The target was a phosphoribosyltransferase domain-containing protein from Alistipes sp.

Target sequence: MGELLGEKLLHCGIYDDVDIIIPVPLHPFKRWKRGYNQAEIIAREVGKVLRKPVNASLLIRKRYTKSQTKKDALQREKNVSGAFRVRFDYLLKGRHVLLIDDVLTTGATLGACALEILSVEGCRVSFATLAFAE

Starting minibinder: MKRKLKIKIDGDDKESKILLEKAKKVVEKVPEIVEEFEDVKLSFVFLILKNGKEYLVTAEYTVEKN

Structure prediction before any mutation:
């Protein structure tokens, strides 16, 4: 299924300058269902088609979010800037990142991930999602 | 500040309109979160699989601060 997304991205032609592919980190509820990150699987399939590296360790969910929730009344669900972190930001400097996700939900998660990536000097971010809808 | 959003879906049936609106909500949310960055250029592709059909949404968002 991720091969199909990869082929569509090749056909668009605007992703030829992507340097690295990063899956959105696993949400805890999906972990209970399958024990794996679907976005990571899709990202690896896309990476094979585009011939671009995939790194699932650069963007992580913070495990602990309790300590600062009181200050973020303005940052509620639409700004989750405290939920994600780039681990090795020097690897992303000046890079064009393709974020891969497996659901069509609100943009809050994508925005939070993008915020962290764009905070690295010179980074650009693009998005690709493969979603199953009923 | 000037925002420019271009979004389209390949299809003209009623399901295409529903999926386009869902995707538009996602695309519009991301610029709100990253509005502090100058000269932002974002590209989106959504491949949505429903009832054996493929729906492809593409979007581009740019911000110009002058």
């Amino acid at each position: 299924m991720g091969e199909l997304l990869g082929e569509k991205l090749l056909h668009c032609g605007i992703y030829d300058d992507v340097d690295i592919i990063i899956p959105v980190p696993l949400h805890p509820f999906k972990r209970w269902k399958r024990g794996y990150n679907q976005a990571e699987i899709i990202a690896r399939e896309v990476g094979k088609v585009l011939r671009k590296p995939v790194n699932a360790s650069l963007l992580i969910r913070k495990r602990y979010t309790k300590s600062q929730t009181k200050k973020d009344a303005l940052q509620r669900e639409k700004n989750v800037s405290g939920a994600f972190r780039v681990r090795f930001d020097y690897l992303l400097k000046g890079r064009h990142v393709l974020l891969i996700d497996d659901v069509l939900t609100t943009g809050a998660t994508l925005g939070a991930c993008a915020l962290e990536i764009l905070s690295v000097e010179g980074c650009r971010v693009s998005f690709a999602t493969l979603a199953f809808a009923e | 500040m000037k925002r420019k959003l271009k979004i389209k879906i390949d299809g003209d049936d009623k399901e295409s309109k529903i999926l386009l609106e869902k995707a538009k909500k996602v695309v519009e949310k991301v610029p709100e979160i990253v509005e502090e960055f100058e000269d932002v250029k974002l590209s989106f592709v959504f491949l949505i699989l429903k009832n054996g059909k493929e729906y492809l949404v593409t979007a581009e968002y740019t911000v110009e601060k002058n």

All structures and binding effects described here were computed, and experiments would be needed to confirm them.

The first candidate carried A23G, in the binder's first helix, and E36P, in the following loop. Put simply, it was predicted to stick less tightly than the starting design, which remained the incumbent. Faint contacts with the target's L104 and L115 disappeared, and binder V34 also lost L115. Glycine and proline may have unsettled the helix and its exit.

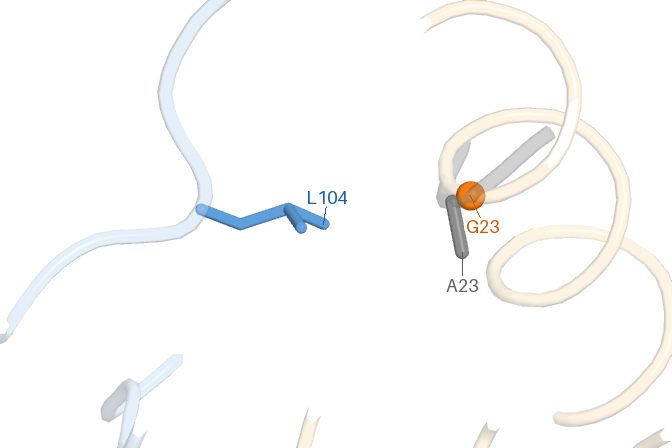
Binder mutation A23G near target L104, with the old side chain gray, the new one orange and target residues blue. Only one of the repeated predictions is pictured each time, with dashes for its possible hydrogen bonds; only those that persist from model to model count as bonds in the text.

Next came L47R, in the binder's second strand. In terms of predicted binding, it was a large step backward. Leucine had rested against target L4, L5, K8 and L130 while its backbone paired with T129 and A131. The variant could not be placed reliably, probably because a positive charge suited neither those leucines nor the lysine.

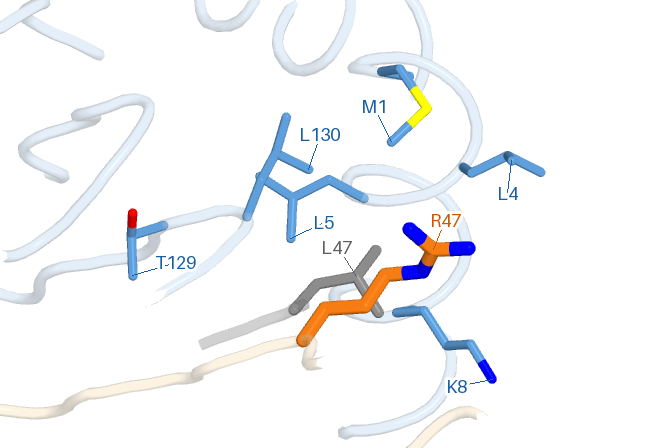
L47R beside target L4, L5, K8 and L130.

When the loop mutation F37Y and the strand mutation K41S went in, predicted affinity fell. Tyrosine met the same target residues as phenylalanine, L115, L118 and S119, and position 41 still grazed target V125. The contacts did not explain the loss.

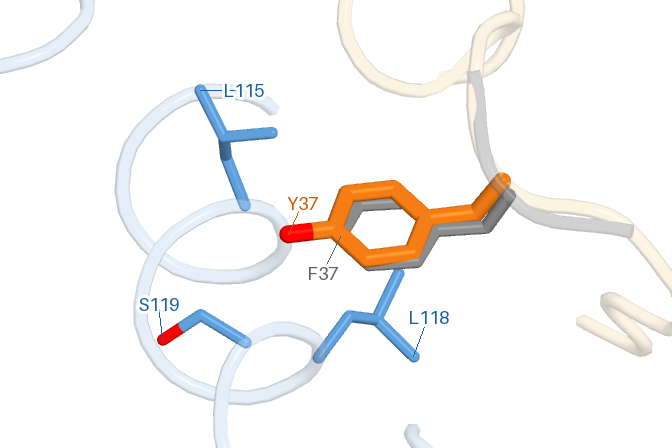
F37Y beside target L115, L118 and S119.

The candidate with V45L, in the second strand, was predicted to associate more readily than the incumbent. Leucine kept valine's contacts with target L9 and Y15 and its backbone hydrogen bonds to F127 and T129, while also reaching K8 and C12. The longer side chain probably filled this largely nonpolar space better. V45L was carried forward.

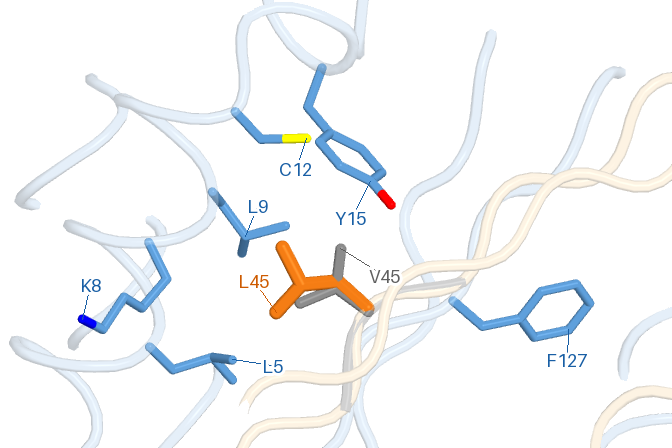
V45L among target K8, L9, C12 and Y15.

For the candidate with F44R and L49Y, both in that strand, we expected much weaker binding than the incumbent's. Binder F44 had leaned on target F127, and binder L49 on target M1, L130 and F132. No convincing complex emerged. A charge or a hydroxyl could have been costly in these greasy surroundings, but the two effects were not separated.

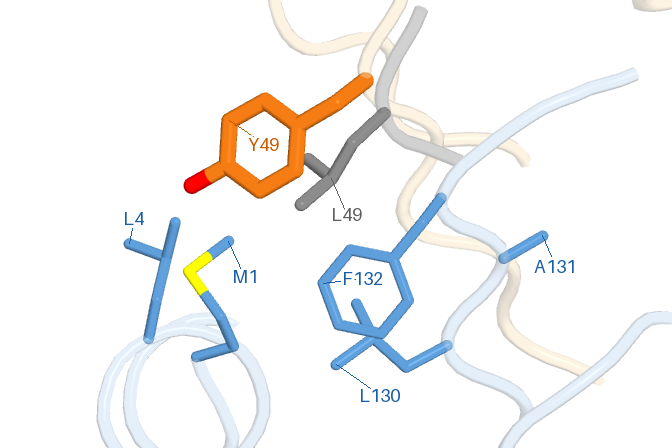
L49Y near target M1, L130 and F132.

Another candidate combined I33V in the helix with L42F and I48V in the strand. In short, it was predicted to hold the target far less tightly. Binder V33 kept target G111 but lost A108 and L115, F42 added target L118 and V125, and V48 traded target L104 for F132. Binder L47 also lost its backbone hydrogen bond to target A131, suggesting a shifted fit that could not be assigned to one mutation.

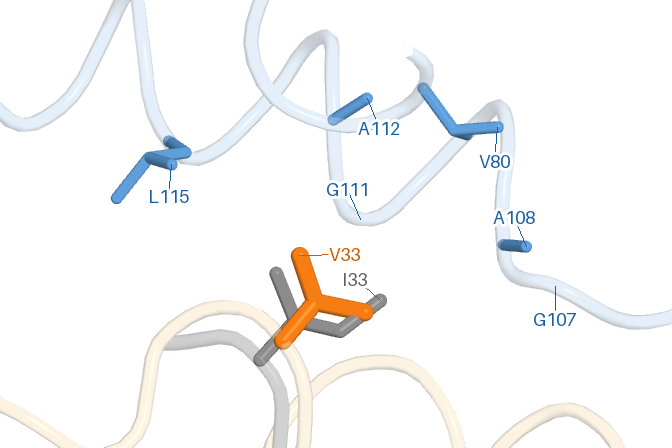
I33V facing target A108, G111 and L115.

The pairing of K29H in the helix with S43W in the strand was, in modelled binding, a major setback. Histidine added target A108 and tryptophan added I14, but serine's hydrogen bond to target R124 vanished, as did the contact between binder L45 and target C12. The bulky tryptophan may have disturbed the neighbouring fit, though it was not tested alone.

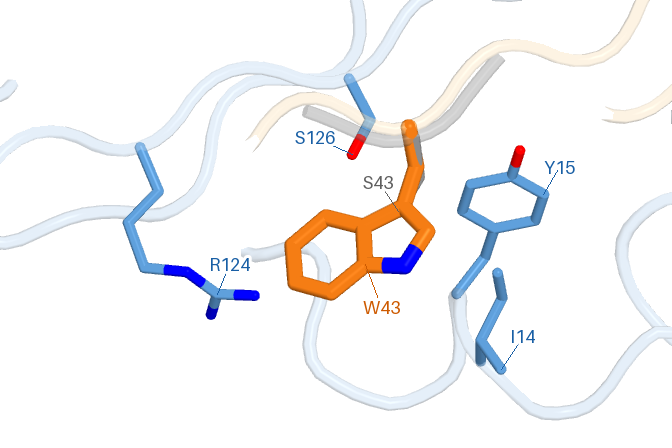
S43W near target I14, Y15 and R124.

With the strand mutations S43P and L49F, computed affinity rose. Proline gave up the hydrogen bond to target R124 but touched S126 as well as Y15. Backbone pairing with target F127 survived, as proline can still accept a hydrogen bond through its carbonyl. Phenylalanine added target L4 to M1, L130 and F132, plausibly covering that nonpolar patch more fully. Both mutations entered the incumbent.

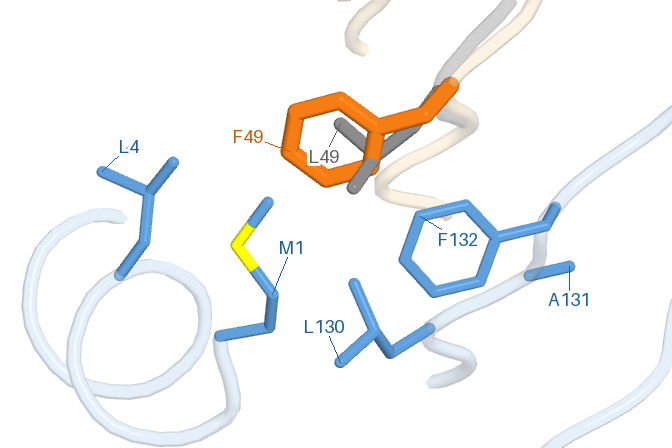
L49F among target M1, L4, L130 and F132.

A candidate with K22R, K29T and P31G, all in the first helix, was modelled as associating more readily than the incumbent. Arginine and threonine kept the lysines' contacts and added hydrogen bonds to the backbone of target L104 and T106, respectively. Loops often leave backbone groups available to such polar partners. Position 31 had no lasting target contact, though removing proline may have eased the helix. All three were kept, their separate contributions unknown.

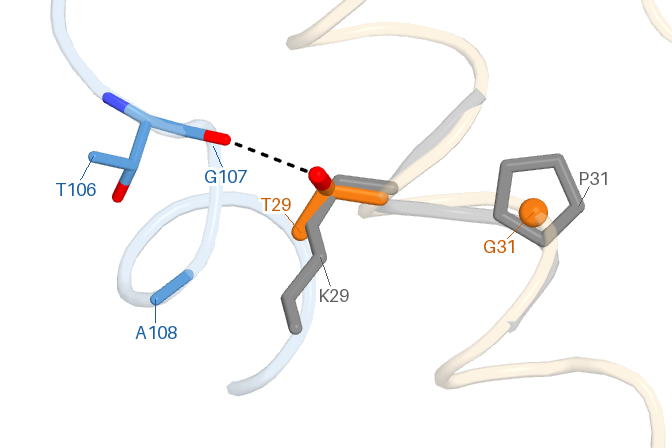
K29T and P31G, shown with target T106, G107 and A108.

For I33S in the helix with the loop mutations E36Q and N51G, we expected binding on par with the incumbent's. Isoleucine had touched target V80, A108, G111 and L115, whereas serine retained only G111. Position 36 still brushed target L115, and position 51 lost a faint contact with target E134. The lost contacts seemed to matter little, and the incumbent stayed.

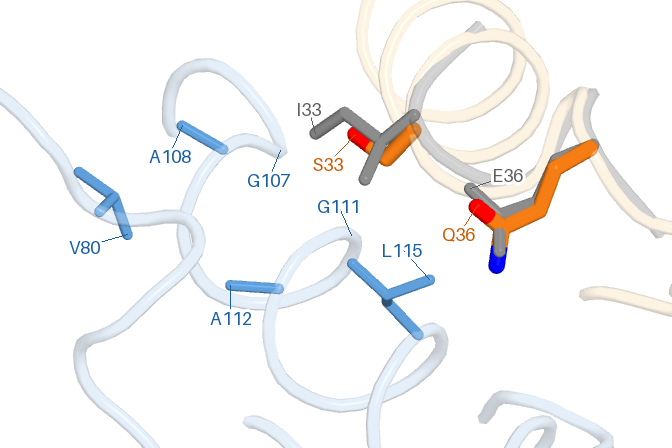
I33S and E36Q, shown with target V80, A108, G111 and L115.

The next candidate joined K41E, in the second strand, to N51G. Put plainly, it was predicted to stick much less tightly. The original residues had only skimmed target V125 and E134, yet the variant found no dependable placement. Since N51G had just been tolerated, the charge reversal was the likelier cause, although the contacts did not reveal why.

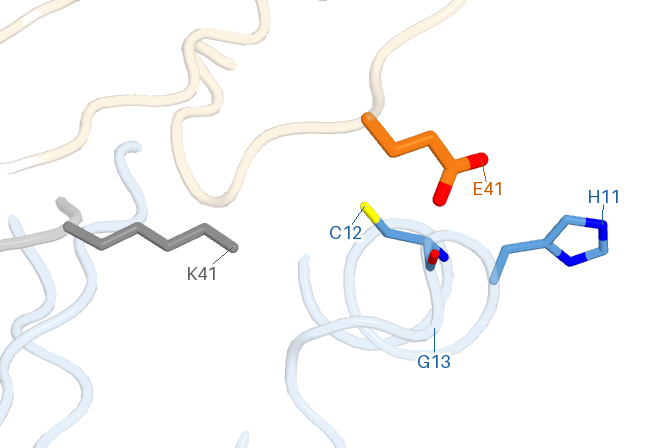
K41E laid onto the incumbent's pose, near target H11, C12 and G13.

The helix mutation K14E, with I33S and N51G, was neither a gain nor a loss in predicted binding. Binder position 14 stayed clear of the target with either charge, and S33 again met only target G111. The incumbent was retained.

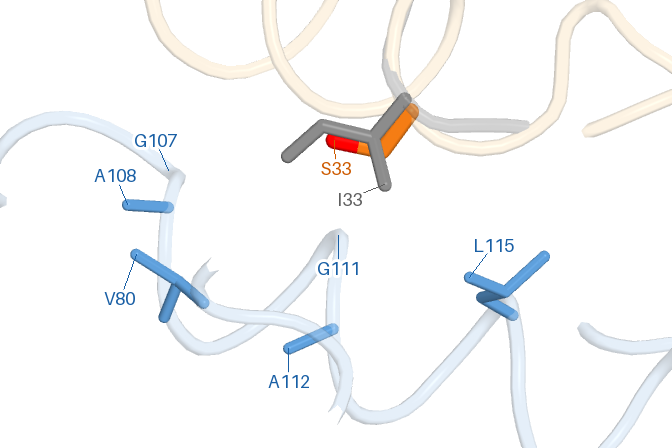
I33S opposite target A108, G111 and L115.

When K24E accompanied I33S and N51G instead, predicted affinity held, leaving the incumbent in place. This helix position also made no persistent target contact, which probably explained why its charge could be reversed.

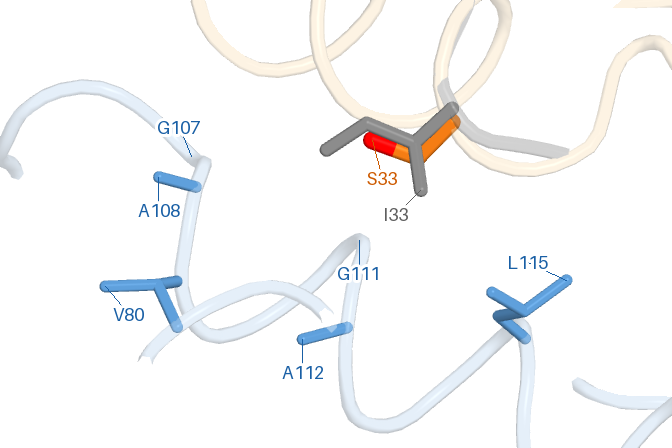
I33S with target V80, G111 and L115.

The K50M candidate, altered late in the second strand, was predicted to associate about as readily as the incumbent. Methionine kept target A133 but lost E134, so the lysine's proximity to that acidic residue apparently contributed little. It was not adopted.

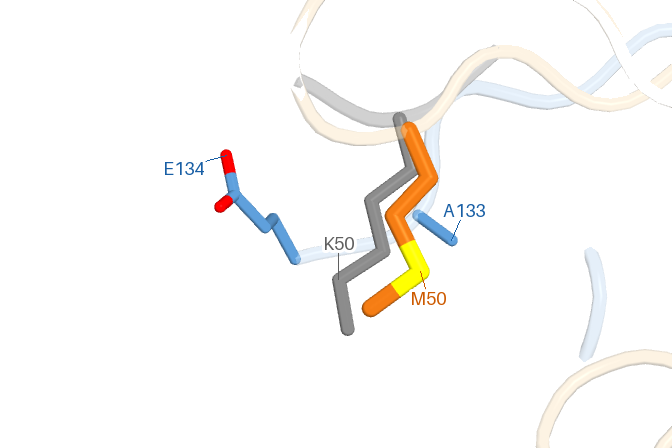
K50M beside target A133 and E134.

For the helix pair L20E and I33S, we expected binding to match the incumbent's. Neither leucine nor glutamate at position 20 engaged the target, and serine once more touched only target G111. Neither mutation was kept.

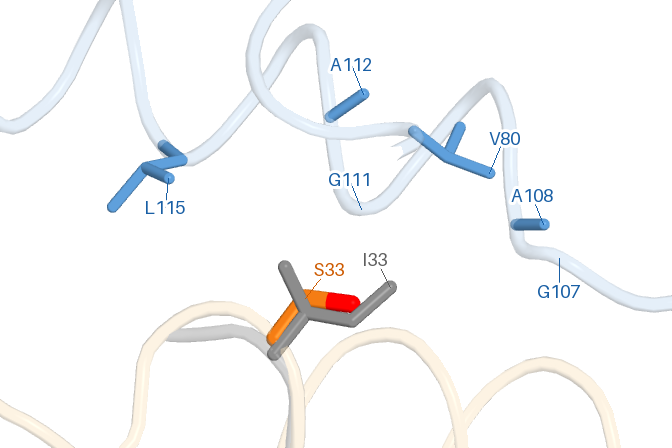
I33S near target G107, A108 and G111.

Another candidate brought together I33A, the loop mutation E38P and the third-strand mutation V57I. Simply put, it was predicted to stick just as before, and the incumbent stood. Alanine retained only target G111, while positions 38 and 57 stayed out of the interface. With small residues tolerated at 33, the earlier loss involving I33V more likely came from L42F, I48V or the combination.

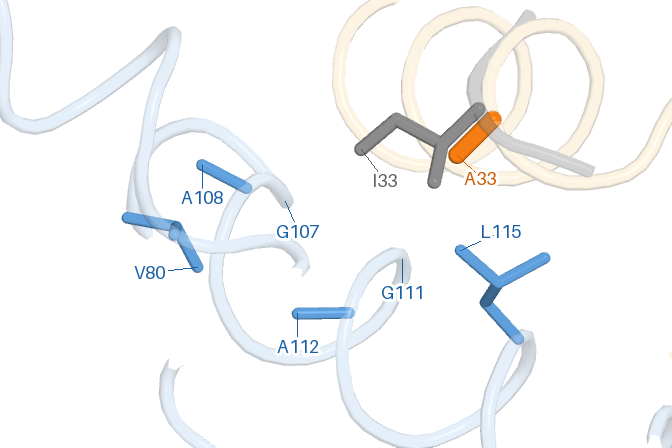
I33A facing target V80, A108, G111 and L115.

In computed binding, R22I and V34I in the helix with F44L in the strand were a step backward. Binder I22 still touched target L104 but could not hydrogen-bond to its backbone. Binder I34 kept target A114, L115 and L118, and L44 kept target F127. The missing hydrogen bond was a plausible cause, as was a poorer fit of either other side chain.

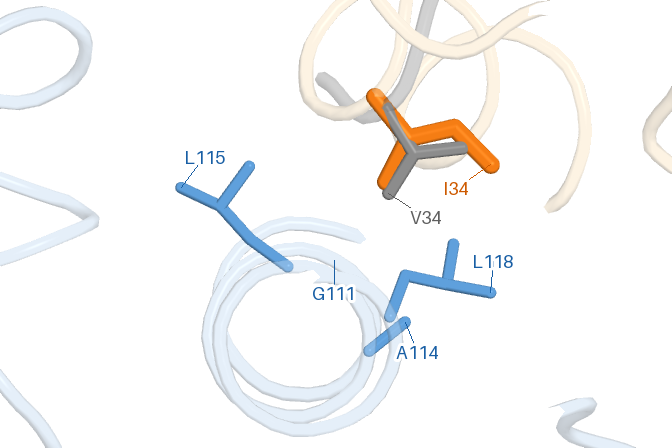
V34I against target A114, L115 and L118.

When R22D, T29M and V30M went into the helix, predicted affinity dropped. Aspartate scarcely reached target L104, and M29 kept target G107 but lost T106, so the hydrogen bonds to the loop's backbone were gone. Binder M30 preserved valine's contacts with target L110, G111 and F127. The result again suggested that those polar links mattered, without isolating them.

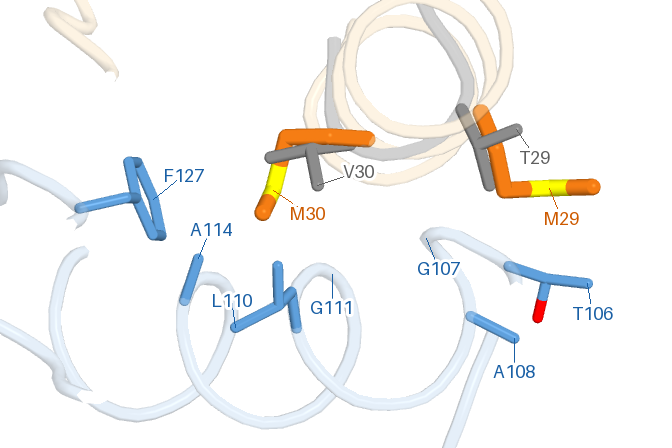
V30M and T29M near target T106, G107, L110, G111 and F127.

The candidate with the loop mutations G11L and N51G was predicted to associate as readily as the incumbent. Binder position 11 made no regular target contact, and position 51 lost only its slight brush with target E134. Neither was carried forward.

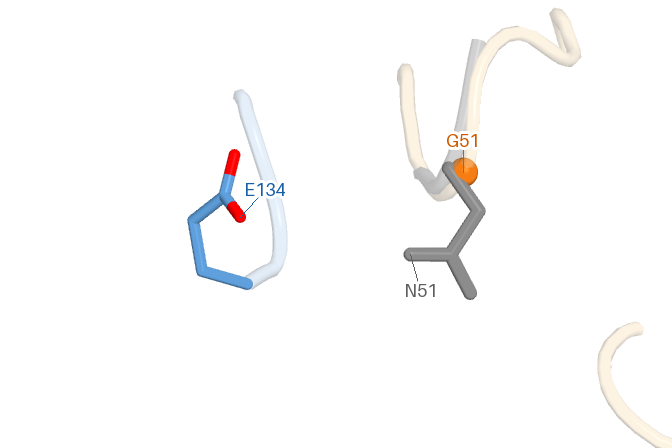
N51G near target E134.

The best design therefore carried K22R, K29T, P31G, S43P, V45L and L49F, and was predicted to bind far better than the start, with a confidently modelled interface.

Final sequence: MKRKLKIKIDGDDKESKILLERAKKVVETVGEIVEEFEDVKLPFLFLIFKNGKEYLVTAEYTVEKN

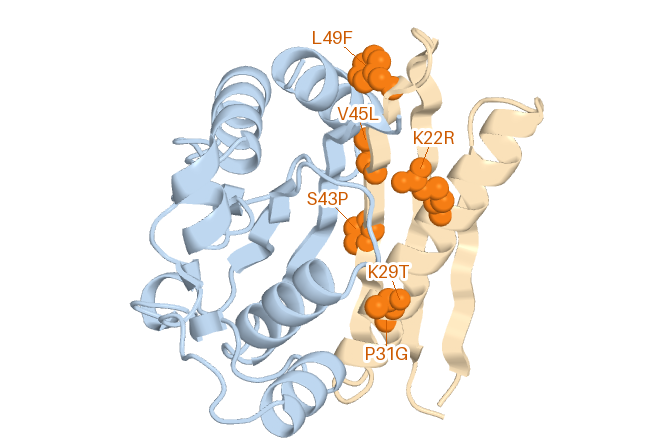
The final complex, with the target pale blue, the binder pale orange and side chains that differ from the start as orange spheres.

The predictions favored a binder whose strand paired with the target's backbone from F127 to A133, through binder positions 43, 45, 47 and 49. The preferred side chains there were nonpolar: leucine at 45 toward target L9 and Y15, leucine at 47 toward target L4 and L5, and, as a pair, proline at 43 and phenylalanine at 49. Binder L42, F44, F46 and I48 supplied further hydrophobic contact around target F127 and L104.

Along the helix and the loop after it, the favored design set V30, V34 and F37 against the target's L110 to S119 stretch, with R22 and T29 hydrogen-bonding to the backbone of target L104 and T106. Binder positions 33, 50 and 51 were forgiving, as were several outside the interface. The predictions argued most directly against arginine at 47 and, from combined mutations, against charge at 44, glutamate at 41, tryptophan at 43 and giving up the hydrogen bonds at 22 and 29.